# Nanobody changes at the surface of ribosomal protein eL18

The target is large ribosomal subunit protein eL18 from *Picrophilus torridus*.

Target sequence: MSVKVEKKTDSYLKDTIQKLLERSRESGSVFWRDIAIRLSSSRKNYATVNLGKLQRIASDDDIIVIPGYLLSSGVFNKKIKVSAFKISEKALKKLNDAGSEFVNLVDLASENPKGTNIKIIR

Starting nanobody, numbered sequentially rather than by an antibody scheme: EVQLVESGGGLVQAGGSLRLSCAASGFIFRYNAMGWYRQAPGKQRVVVASIRVNGITKYPDSVKGRFTISRDNAKNTVYLQMNSLKPEDTAVYYCAKLIQSSGEVTHWGQGTQVTVSS

Here is the predicted structure of the unmutated complex.
């Protein structure tokens, strides 16, 4: 059970890193390579960000990348586009209820290959 | 590896209903937009429904009001409820994994045949 979940997560991590590097190479921008490098490090070094922090520091219409985990703690009512390696189910619900949008990292890299106007939040 | 397996196709009389299912594996389902496409003989594959991560759906006018896409993130399954079927709806129906903003298809299912007789 837990081995299969970790194996699935590792496959997701490997695929994410590979595709971010591919997008960076195709666009000529180093933004997504930087994100891929951060995700290649030990998981203890991944960012862990709660929605309360995003409420405090984000502005409406921001595009935000979290190189790590987005968690649900705190009040949230901003209207942003946010991407992370993983998001908790509760954080996703709060984000959607606020009229914000979660986009996985690979899809955001396809949409914005150069990483233009993206804020990295740790 | 991404796998999308459709089921629920078949033969149905005009005015009838069918419910298609698509079992997804090999990716984190709840992080991804999904869609249903169809391809009639000799025609291009076209979208008939899409659903975003946040649950927002879109339909072309040809099926709006008759078709409903839904998802069950706990079961990693996307559905297409098709009501008031017409002979024009006869096609192979494909489940698709989408890039959320562009609607580009990254992966296709094998397809399931839907045949609507008059």

All structures and outcomes here come from computed predictions of the interface, not from measurements.

## The CDR loops and the surface around target L92

The first mutant is F29V+R30L+R52Y+I99D. In the starting binder, R30 hydrogen-bonds to the backbone of target I87 and rests against target E89, while R52 forms a salt bridge with target E101. Binder I99 only grazes target D107 and S110, and F29 has no consistent partner.

The predicted effect is strongly negative. No reliable bound arrangement emerges, so there are no new contacts to read. Losing the arginine interactions may contribute, but no single change can be blamed.

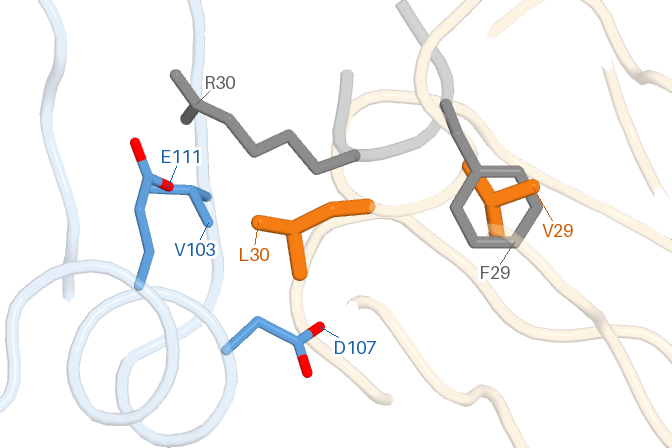
R30L and F29V near target V103, D107 and E111, with the old binder overlaid on the new pose, old side chains in gray, new ones in orange and target residues in blue. In every panel, a dashed line is a polar contact in that particular model; some don't hold up in repeat predictions, and the text doesn't count them.

V53N, again made on the starting design, replaces a CDR2 valine that sits against target L92, a helix residue. The predicted effect is negative. The asparagine hydrogen-bonds to the backbone of target F102, but binder Q100 loses its bond to that residue, and binder Y31 and N32 lose theirs to target N104. A polar amide probably suits the leucine less well, and some added packing by CDR1 does not compensate.

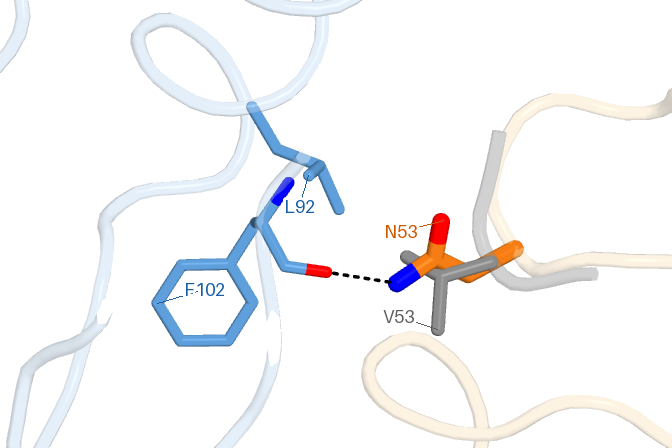
V53N with target L92 and F102.

V53L swaps the same valine, next to target L92, for a longer hydrophobic side chain. Here the prediction is strongly negative. Leucine touches target L92 and F102, and binder N54 gains a hydrogen bond to target N96. However, binder R30 and Y31 both lose their hold on target I87. The extra bulk may lever CDR1 away from that loop.

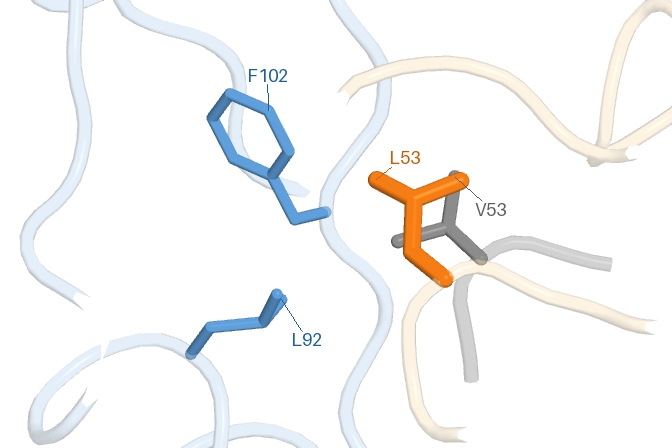
V53L beside target L92 and F102.

## Contacts with target E89, E101 and the D107–E111 helix

Next comes R30M+K-for-R at position 52 together with changes at 56 and 99, written R30M+R52K+I56R+I99N. Beforehand, binder R30 contacts target I87 and E89, R52 pairs with target E101, I56 has no stable contact, and I99 brushes target D107 and S110.

The predicted effect is positive, and this mutant becomes the running best. M30 stays against target E89 without the bond to I87, K52 keeps the salt bridge, and R56 finds no steady partner. Binder N99 settles against target D107, and binder Q100 against target V103. A closer CDR3 fit could explain the gain, though this mutant alone cannot assign credit.

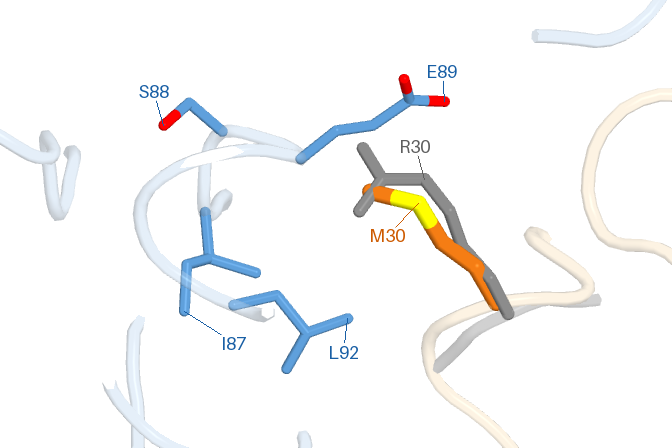
R30M with target I87, S88, E89 and L92.

N99A trims the CDR3 asparagine lying against target D107 to a methyl group. Compared with the running best, the predicted effect is negative. Alanine hardly reaches target D107. Binder M30 and S101 pick up contacts, but the binder loses its links from N32 to target N104, from K52 to target E101 and from N54 to target N96. Asparagine may therefore help seat the wider interface.

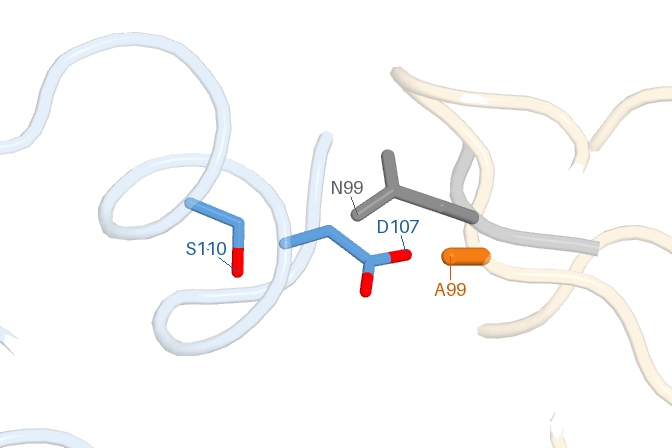
N99A near target D107 and S110.

K52R restores the original arginine in place of the lysine paired with target E101. The prediction is positive, so the change is carried forward. The salt bridge persists, and binder Q100 stops touching target V103. These contacts do not explain the gain, although arginine's broad guanidinium group may meet the carboxylate better. The earlier combination seems to have improved despite its lysine.

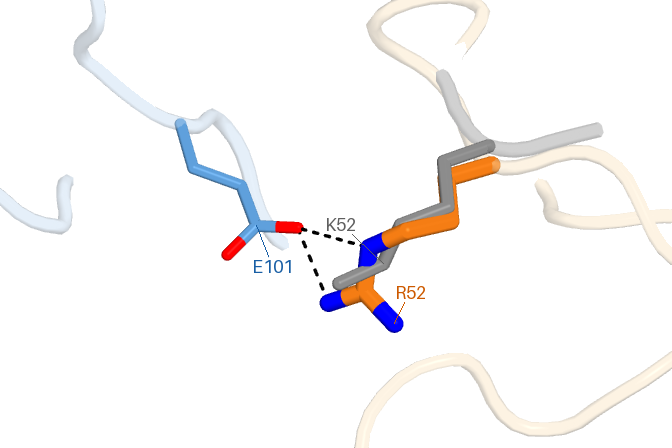
K52R opposite target E101.

S102T adds a methyl group to a CDR3 serine that only skims target E111. A slightly positive predicted effect makes this the running best. Threonine lies against target S110 and E111, and binder N99 gains a hydrogen bond to target S110. The methyl plausibly fills a little space along the helix while the side chain stays polar.

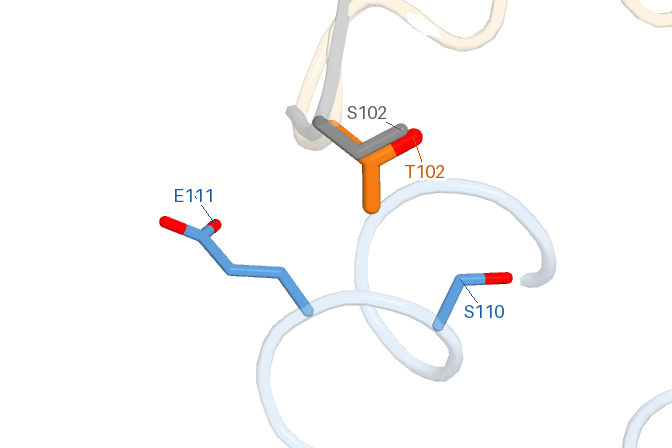
S102T with target S110 and E111.

## Binder side chains facing target L92, D107, I87 and N96

V53Y puts an aromatic ring where the binder's valine meets target L92. The predicted effect is negative by a wide margin. Tyrosine touches target L92, N96 and F102, hydrogen-bonding to N96 and the F102 backbone. Meanwhile binder M30 comes off target E89 and L92, and binder N54 comes off target N96. As with leucine, a larger residue appears to gain its own contacts at its neighbours' expense.

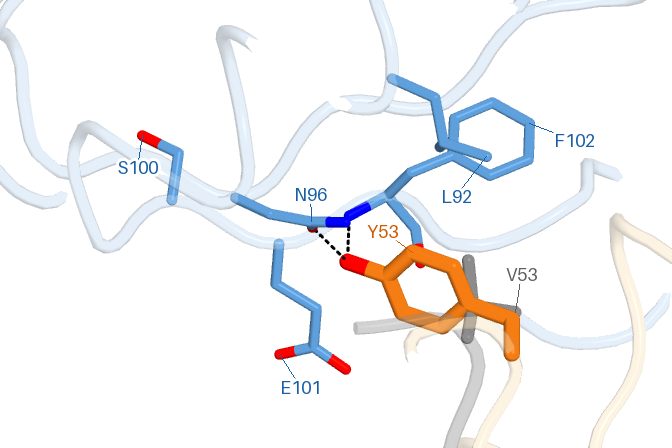
V53Y among target L92, N96, E101 and F102.

N99I returns the starting isoleucine to a position where asparagine now rests on target D107 and hydrogen-bonds to both it and target S110. This reversion has a negative predicted effect. Isoleucine touches both residues, but its side chain cannot hydrogen-bond. Binder T102 also loses target S110, and binder N54 loses target N96. Together with the alanine result, this suggests that the position needs a polar group.

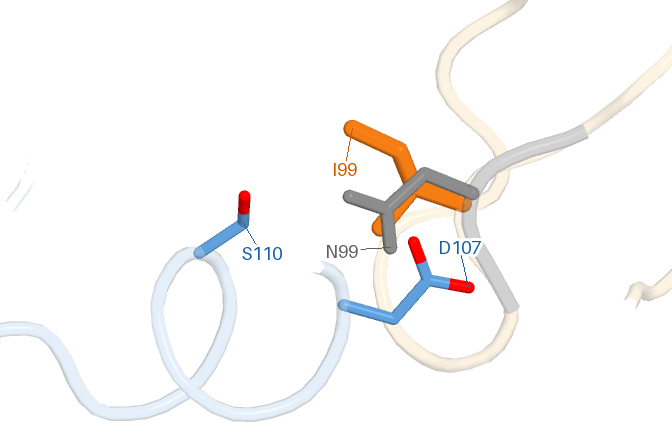
N99I beside target D107 and S110.

Y31V replaces a CDR1 tyrosine that nestles among target Y12, K86, I87 and F102. It also hydrogen-bonds to the backbone of target I87 and, through its own backbone, to target N104. The prediction comes out negative. Of those interactions, valine retains only the F102 contact and the N104 bond. Binder M30 gains contact with target I87, but binder Q100 loses its bond to target E101. Valine is probably too short to cover the ring's patch.

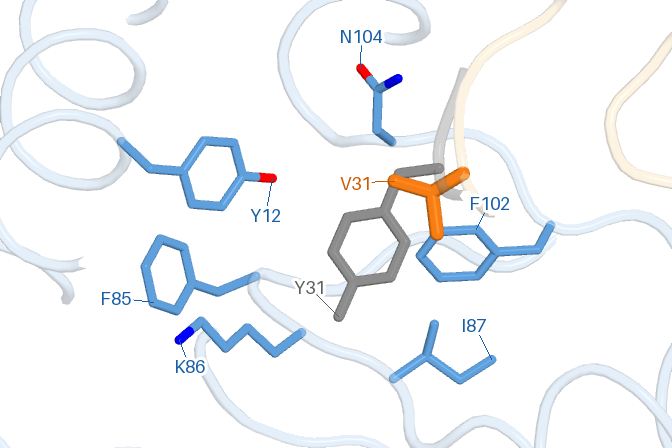
Y31V with target Y12, K86, I87, F102 and N104.

N54E introduces a longer, acidic side chain where the CDR2 asparagine leans on target N96. Its predicted effect is negative. Glutamate still touches that residue, but binder M30 leaves target L92. CDR3 trades hydrogen bonds to target S110 and E101 for a bond to the backbone of target D107 and contact with target V103. Added length, or negative charge near target E101, could cause this rearrangement.

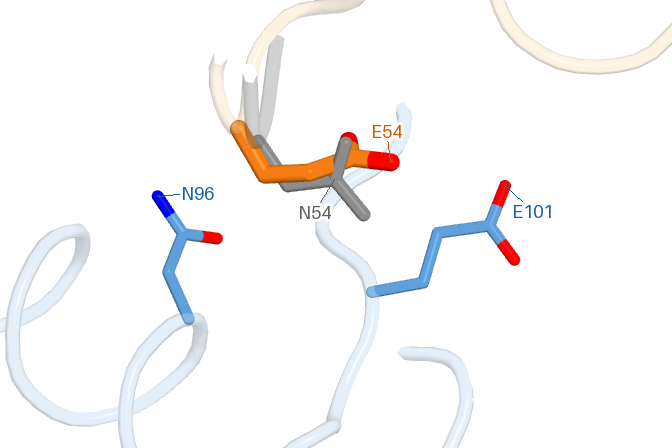
N54E near target N96 and E101.

N99D turns the amide that bonds to target D107 and S110 into a similarly shaped carboxylate. The predicted effect is essentially neutral, and the running best keeps asparagine. Aspartate preserves the bond to target S110 and stays against target D107 despite their like charges, while binder M30 loses target L92. Shape and hydrogen bonding seem to matter more here than charge.

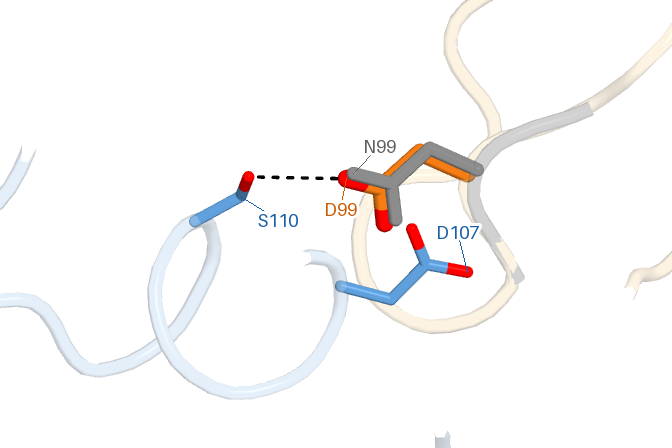
N99D with target D107 and S110.

## CDR1 and CDR3 together

In M30L+A33Y+R56I+N99L, the outgoing methionine touches target E89 and L92, and the asparagine bonds to target D107 and S110. Binder A33 and R56 have no persistent target contact. The predicted effect is strongly negative, and the binder cannot be placed with confidence. Losing the polar group at binder position 99 fits the earlier results, but the bulky tyrosine or the other changes could matter as much.

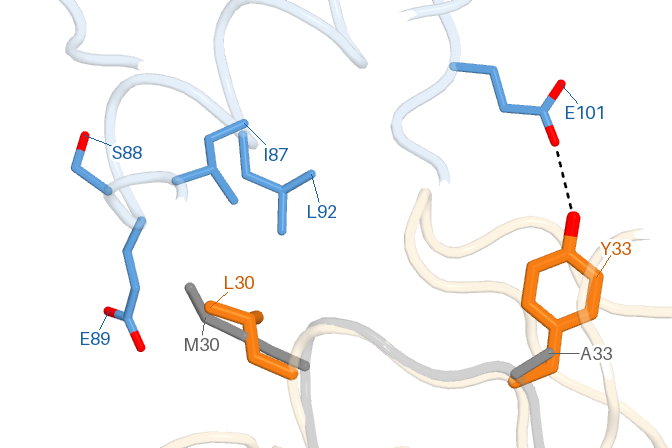
M30L and A33Y with target I87, E89, L92 and E101.

F27Q+I28V+N99H+Q100R alters the same pair of loops. Binder F27 has no regular partner, I28 sits against target Y12, and N99 bonds to target D107 and S110. Binder Q100 hydrogen-bonds to target E101, to the backbone of target F102 and, through its own backbone, to target D107.

The prediction is sharply negative, with no dependable binding pose. Larger side chains may disrupt the CDR3 hydrogen bonds, though their effect cannot be separated from that of the CDR1 changes.

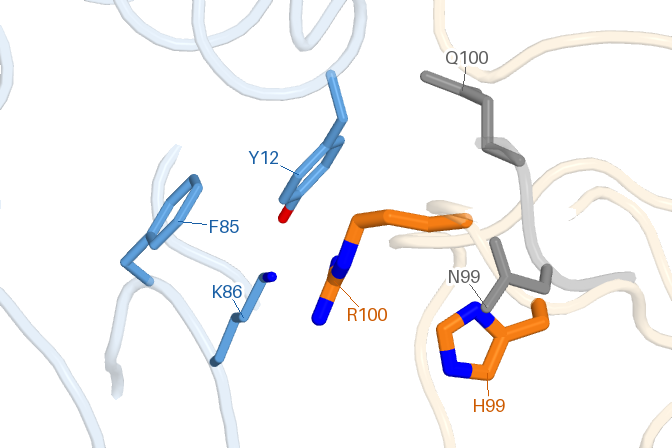
Q100R and N99H, with the old binder overlaid on the new pose and target Y12, F85 and K86 shown.

## The whole interface

The best design overall is R30M+I56R+I99N+S102T, and its predicted effect relative to the start is strongly positive. Its interface is modelled with confidence, although R30M and I56R are never tested alone.

Final sequence: EVQLVESGGGLVQAGGSLRLSCAASGFIFMYNAMGWYRQAPGKQRVVVASIRVNGRTKYPDSVKGRFTISRDNAKNTVYLQMNSLKPEDTAVYYCAKLNQSTGEVTHWGQGTQVTVSS

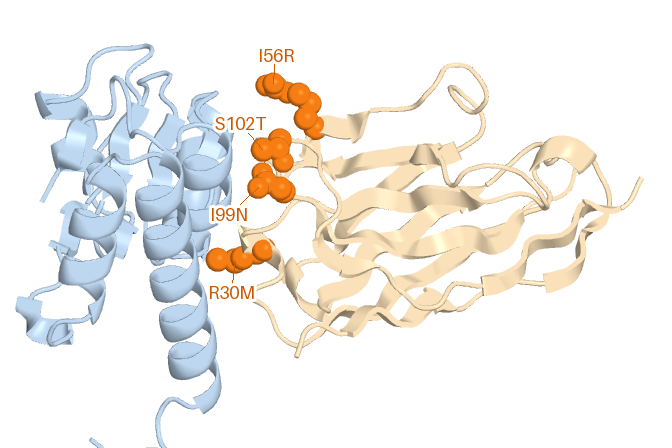
The final complex, with the target in pale blue, the binder in pale orange and side chains that differ from the start as orange spheres.

In the binder's CDR1, the predictions favor tyrosine at 31, spanning target Y12, K86, I87 and F102, and they accommodate methionine at 30. In CDR2 they favor arginine over lysine at 52 for target E101, compact hydrophobic valine at 53 for target L92, and asparagine over glutamate at 54.

In CDR3 they favor a small hydrogen-bonding residue at 99, either asparagine or aspartate, and slightly prefer threonine to serine at 102. Between these, binder Q100 and S101 supply modelled hydrogen bonds to target E101, F102, D107 and E111.

The predictions argue against a bulkier or polar residue at binder position 53, a nonpolar one at 99, and shrinking the side chain at 31. They also disfavor changes that gain local contacts while loosening the neighbouring loops.